The starting design was an 84-residue minibinder that laid its third strand along a strand of the target and its third helix across the adjoining sheet. The target was a NIF system FeS cluster assembly NifU N-terminal domain-containing protein from unclassified Candidatus Rokubacteria, or possibly one domain of it.

Target sequence: MMREPDGVGEGEYPECMDLARVYLRVRRGRVVEARFQSYGCGPTIATSSAGTELITGAPLEELVELSSARVERAVGGLPEDRAHAAEVVSAAIRAAARDALGRMGRT

Starting binder: SKREILDILDEFEEADDYTAEKFAELAEKLKSLGEVIVEEDGDAYIIKYKGKQFALNVDEEDNPENKEFGKKIIKRAKKFVESQ

On the binder's strand, Q53 and A55 made backbone hydrogen bonds with target G40 and S38. On its helix, F69 covered the target's sheet around A20, I73 lay over target Q37 to Y39, and K72 and R76 formed salt bridges with target E10 and E12. Nothing was measured in a laboratory: structures and outcomes alike were computed.

The first design changed Q to A at position 53, R to N at position 76 and A to M at position 77, which strengthened predicted binding. A53 kept the backbone bond to target G40 but gave up the glutamine's packing. N76 lost the salt bridge to target E12 while still hydrogen bonding to the backbone of target M17. M77 settled against target Y39, which alanine had hardly reached. Better coverage of that ring may have outweighed the losses, though no mutation was tested alone. This design became the current lead.

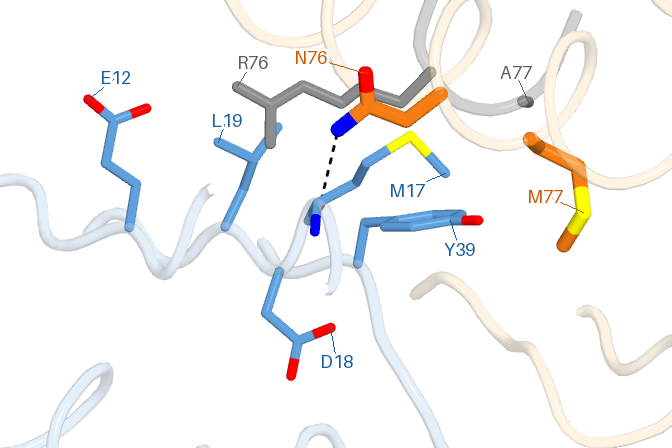
R to N at position 76 and A to M at position 77, with old side chains gray, new ones orange and target residues, including E12, M17 and Y39, blue. Dashes in these pictures mark polar contacts in a single prediction; the description keeps to bonds found in a majority of the models.

With F changed to Y at position 69, predicted binding was about the same as for the current lead. The ring occupied much the same patch, gaining a hydrogen bond to the backbone of target A20 and losing contact with target L19. The exchange appeared to be even, and phenylalanine was retained.

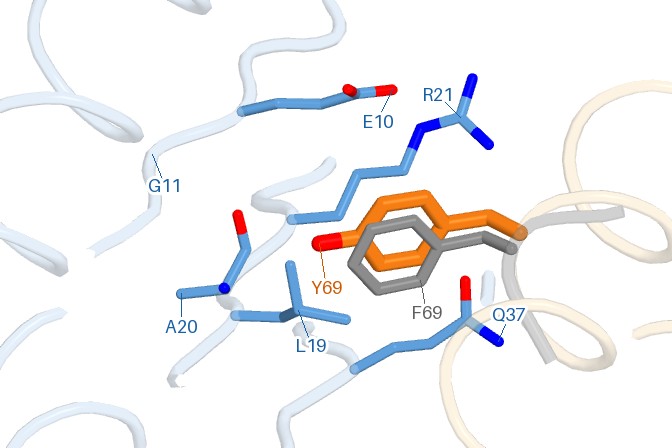
F to Y at position 69, among target E10, L19, A20, R21 and Q37.

A to I at position 53 gave a far worse predicted binder, one that could not be placed with confidence. Alanine had sat where the binder's strand paired with target G40, and a side chain branched so near the backbone may have crowded that pairing. Alanine stayed.

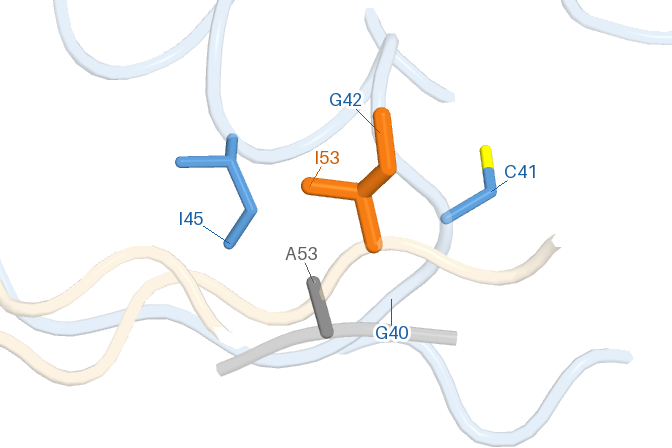
A to I at position 53, laid onto the earlier pose beside target G40, C41, G42 and I45.

A to E at position 53, together with I to V at position 73, weakened predicted binding and was not kept. No reliable arrangement emerged. Glutamate may have brought an unpartnered charge close to target G40, while the shorter valine may have covered target Q37 to Y39 less fully.

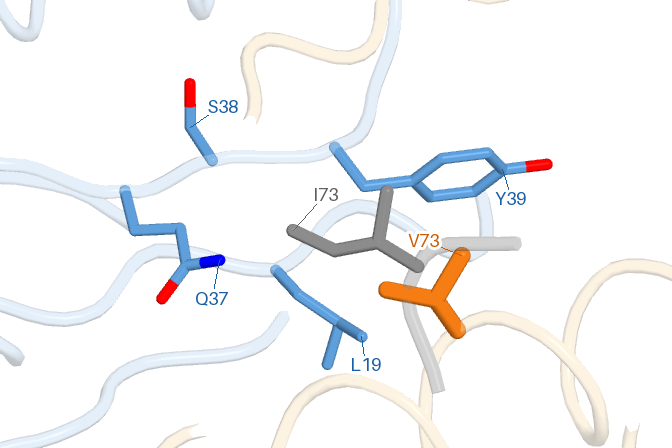
I to V at position 73, near target L19, Q37, S38 and Y39.

With K to F at position 52, N to D at 57, N to R at 66 and F to R at 69 in place, modelled binding was far weaker than for the current lead, and the docking was uncertain. The mutations removed the helix's broadly packed ring and put arginines near target R21, where repulsion was plausible. All were discarded.

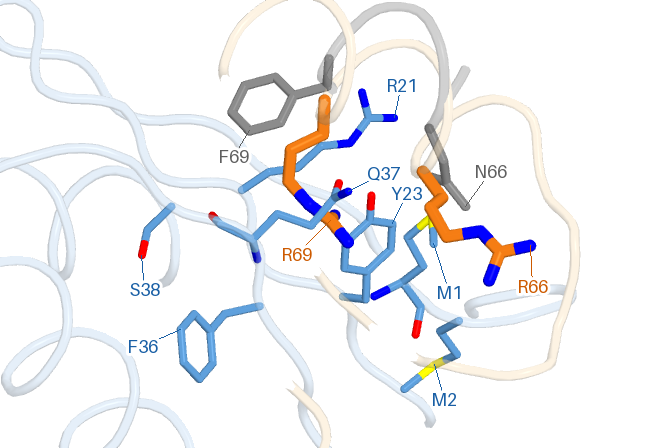
F to R at position 69 and N to R at position 66, laid onto the earlier pose near target R21, Y23 and Q37.

Combining I to W at position 46, K to S at 52, N to I at 66 and K to F at 72 made a much poorer predicted binder, with no dependable placement. Isoleucine could not reproduce the side-chain hydrogen bond from loop residue N66 to target Y23, and tryptophan added bulk on the second strand near target I45. Either may have contributed, and the current lead stood.

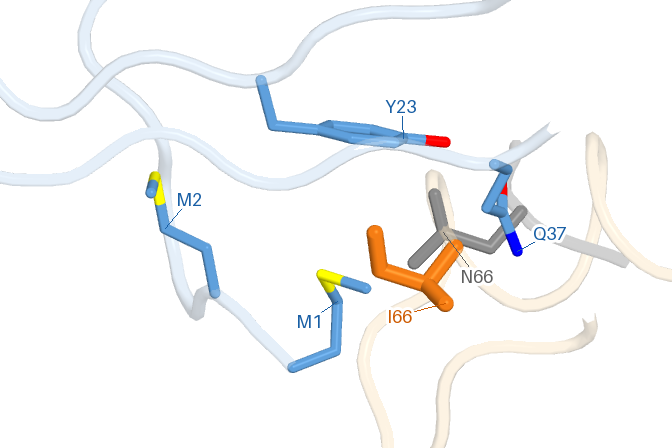
N to I at position 66, beside target M1, M2, Y23 and Q37.

N to D at position 66 and I to M at position 73 strengthened predicted binding. D66 preserved the hydrogen bond to target Y23 and added a salt bridge to target R21, a natural gain for an acid shaped like asparagine. M73 covered the same target residues as isoleucine, and binder K52 gained a salt bridge to target D18. The new charge pairs offered a likely explanation, although methionine's share could not be separated. Both mutations were carried forward.

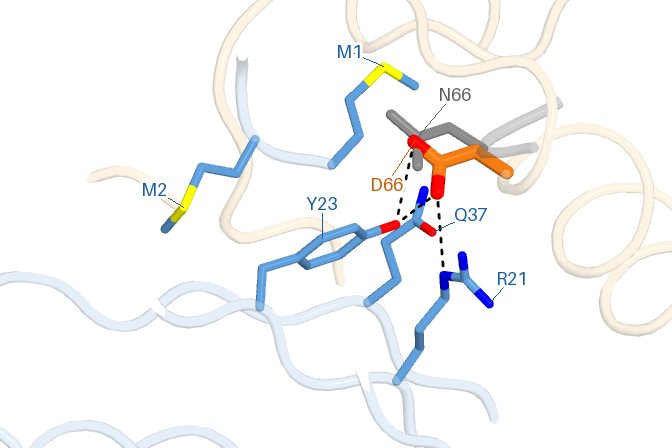
N to D at position 66, beside target M1, R21 and Y23.

With N changed to I at position 76, computed binding fell far below that of the current lead, and the complex lacked a trustworthy geometry. Asparagine had hydrogen bonded to the backbone of target M17, as had the original arginine. Isoleucine had no side-chain donor, suggesting that this site needed a polar group. Asparagine was kept.

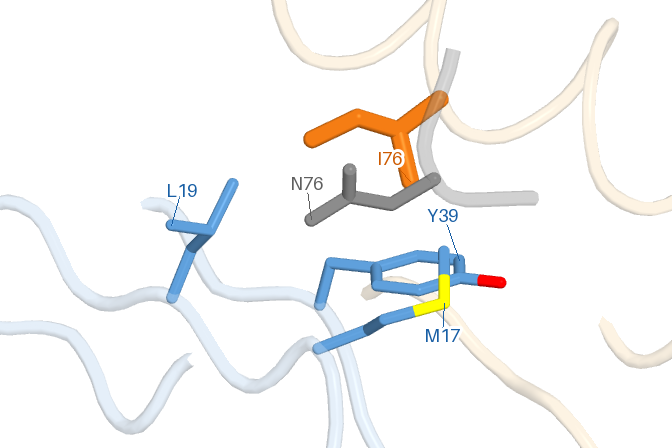
N to I at position 76, near target M17, L19 and Y39.

F to Y at position 54, E to N at 61, K to L at 72 and M to L at 77 produced a far worse predicted binder, which was set aside. Its position on the target was unresolved. It may have suffered from losing the salt bridge between binder K72 and target E12, or from altering binder F54 and M77, which both leaned on target Y39.

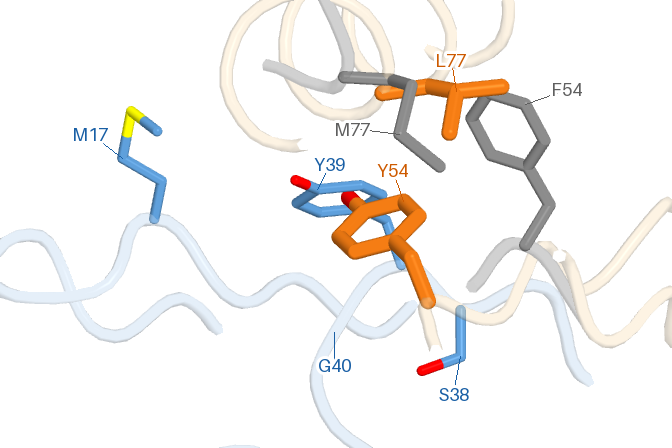
F to Y at position 54 and M to L at position 77, laid onto the earlier pose around target M17 and Y39.

K to N at position 52, A to E at 53, N to E at 57 and M to L at 77 greatly weakened modelled binding, leaving no credible complex. In the current lead, K52 paired with target D18, while A53 and N57 made backbone bonds to target G40 and F36. Removing the positive charge and adding acids may have unsettled both ends of the strand. None was adopted.

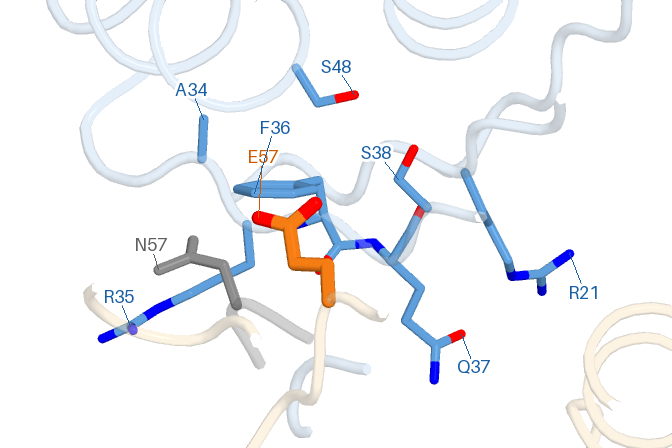
N to E at position 57, laid onto the earlier pose near target R35, F36 and Q37.

With N to R at position 63, F to Y at 69, M to F at 73 and N to H at 76 in place, expected binding was far weaker, and the design was dropped. Its contacts could not be assigned reliably. Since Y69 alone had been tolerated earlier, suspicion fell on the other mutations, particularly the rigid rings introduced at 73 and 76 beside target Y39.

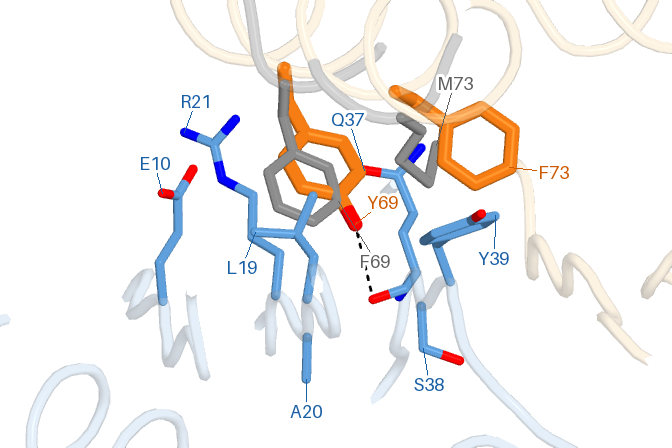
F to Y at position 69 and M to F at position 73, near target L19, R21, Q37 and Y39.

T to M at position 19, N to D at 57, E to T at 65 and F to K at 69 yielded a much worse predicted binder, of uncertain orientation. Lysine lacked the flat face that F69 had presented to the target's sheet, and its charge may have been unwelcome near target R21. The other mutations could also have mattered, and the current lead was unchanged.

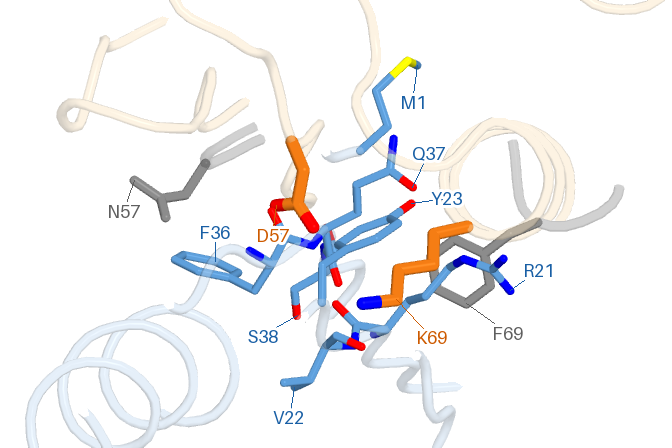
F to K at position 69 and N to D at position 57, laid onto the earlier pose near target R21, F36 and Q37.

E to S at position 65 strengthened predicted binding. The glutamate in this loop had only grazed target R21, and serine made no lasting target contact. Elsewhere, binder N57 gained a backbone bond to target M1, while binder D66 lost its hold on target Y23. These contacts did not clearly explain the improvement. S65 entered the current lead.

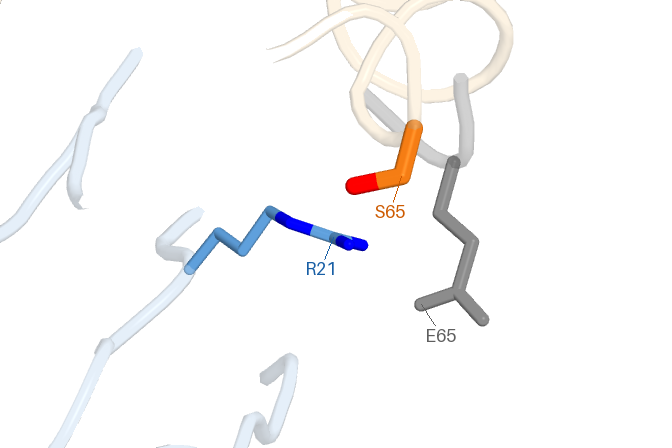
E to S at position 65, with target R21.

With A changed to D at position 55, modelled binding was far weaker than for the current lead. The backbone bond to target S38 survived, but the contact with target I45 disappeared, and binder N57 came away from target R35 and F36. A carboxylate was probably ill suited to the nonpolar space that the methyl group had filled, loosening the strand further along. Alanine remained.

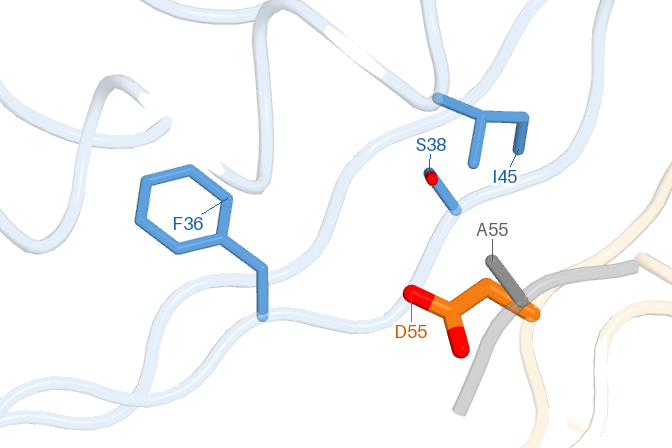
A to D at position 55, beside target F36, S38 and I45.

A to I at position 24, F to M at 54, L to F at 56 and K to R at 72 gave a better predicted binder. Lysine had formed a salt bridge with target E12, whereas arginine's broad charged group engaged both E10 and E12. F56 rested against target M1 and Q37, which leucine had only brushed. M54 made less contact with target Y39 than its predecessor, and position 24, on the second helix, stayed clear of the target. R72 and F56 were plausible contributors, though neither was isolated. The whole set was carried forward.

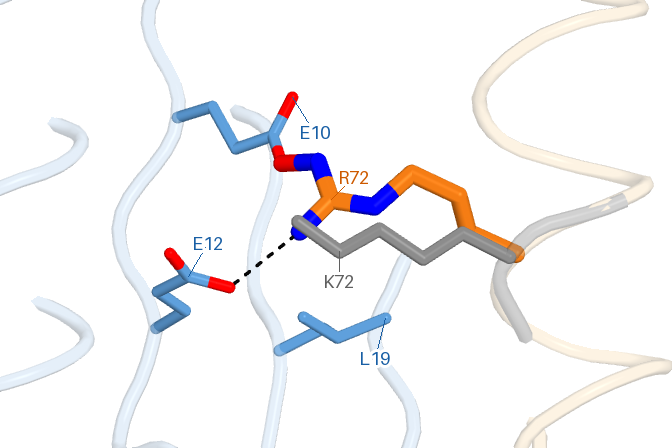
K to R at position 72, with target E10, E12 and L19.

D to P at position 62 weakened predicted binding. This loop residue traded a salt bridge with target R3 for nonpolar contact with target M1. A salt bridge gained between binder D43 and target R35 apparently did not compensate, and proline may also have constrained the loop. Aspartate was retained.

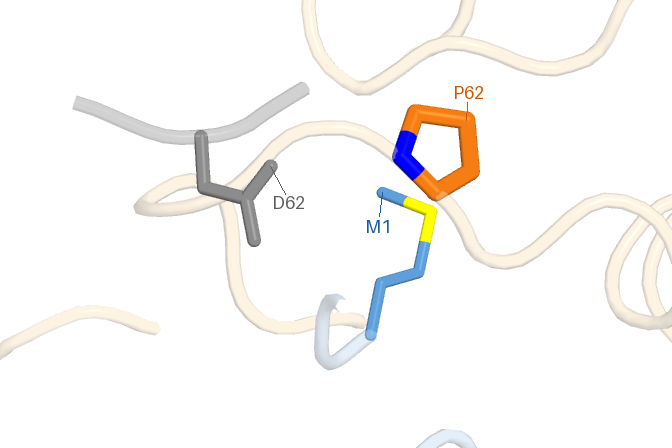
D to P at position 62 near target M1, with the old binder laid onto the new pose.

With M to R at position 54, D to G at 66 and R to Q at 72 in place, computed binding was far weaker than for the current lead. The salt bridges to target R21, E10 and E12 vanished, and R54 took over the contacts of binder K52 with target C16 and D18. The binder shifted, so that its A55 and N57 paired with target G40 and S38. Lost charge pairs and a slipped strand register probably both mattered. The design was not kept.

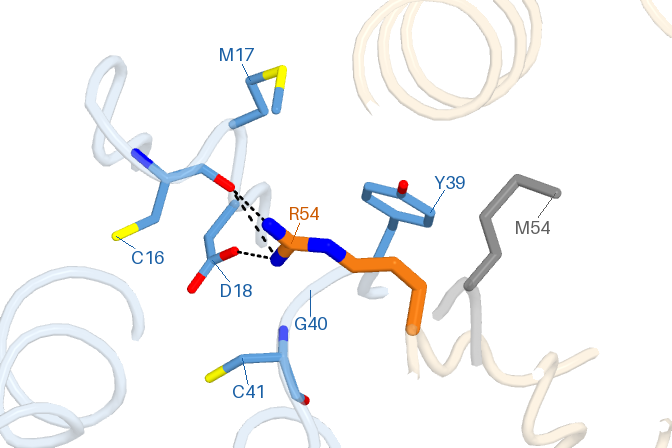
M to R at position 54 near target C16, D18, Y39 and G40, with the old binder laid onto the new pose.

A to E at position 55, F to Y at 69 and K to L at 79 made a far poorer predicted binder, which found no convincing fit and was discarded. Binder K79 had lain against target M17, but the likelier difficulty was the acid beside target I45, echoing the result with aspartate at 55.

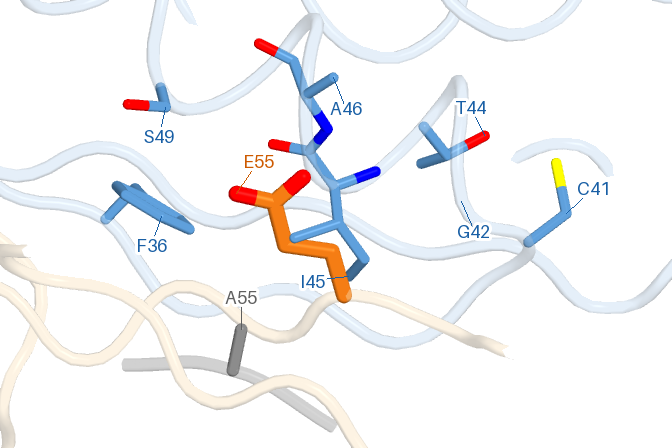
A to E at position 55, laid onto the earlier pose near target F36, I45 and S49.

F to L at position 23, K to Y at 52 and F to L at 69 sharply weakened predicted binding. Y52 still touched target G40 but lost lysine's bonds to target C16 and D18. L69 reached target R21 and Q37 but no longer E10, L19 or A20, while position 23 remained peripheral. The lost polar bonds and smaller footprint together could account for the decline, and the current lead held.

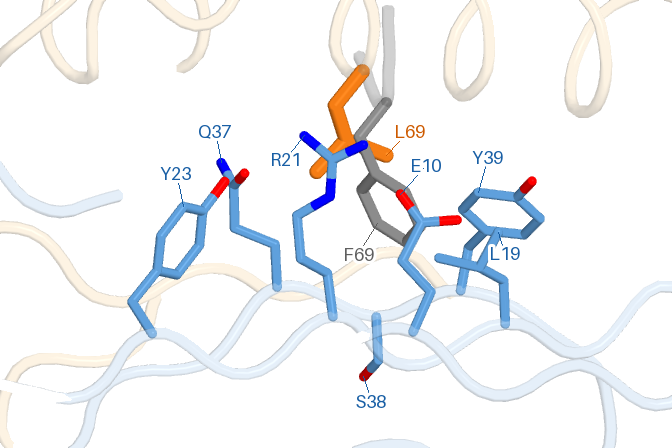
F to L at position 69, among target E10, L19, R21 and Q37.

The best design overall was therefore the one that introduced I24, M54, F56 and R72, having inherited A53, S65, D66, M73, N76 and M77. Its interface was modelled with confidence, and its predicted binding was far better than that of the start.

Final binder: SKREILDILDEFEEADDYTAEKFIELAEKLKSLGEVIVEEDGDAYIIKYKGKAMAFNVDEEDNPSDKEFGKRMIKNMKKFVESQ

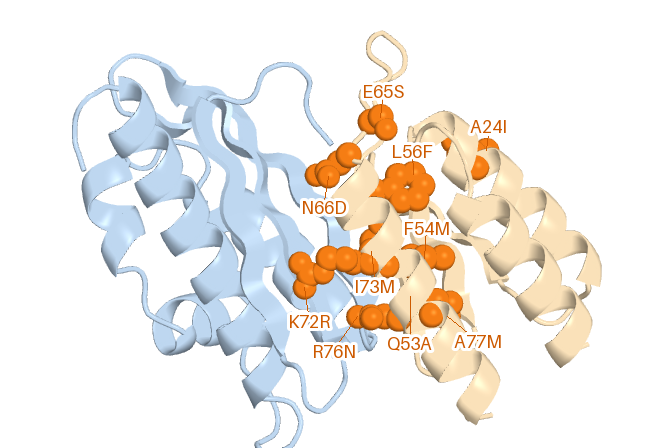
The final complex, with the target pale blue, the binder pale orange and side chains that differ from the start as orange spheres.

Against this target, the predictions favored a binder strand paired through positions 53, 55 and 57 with target G40, S38 and F36, with small alanines at 53 and 55 facing target I45. Over the sheet they favored an aromatic ring at 69 and a hydrogen bond donor at 76 for the backbone of target M17. Methionines at 73 and 77 around target Y39 and phenylalanine at 56 also belonged to improved designs, though only in combination. Around this core, the preferred charges were complementary: binder K52 for target D18, R72 for target E10 and E12, D62 for target R3 and D66 for target R21. Serine was preferred to glutamate at 65.

Single mutations argued against isoleucine at 53 or 76, aspartate at 55 and proline at 62. Combined mutations argued, less specifically, against other acids along the pairing strand, removing the ring at 69 and stripping away the surrounding salt bridges.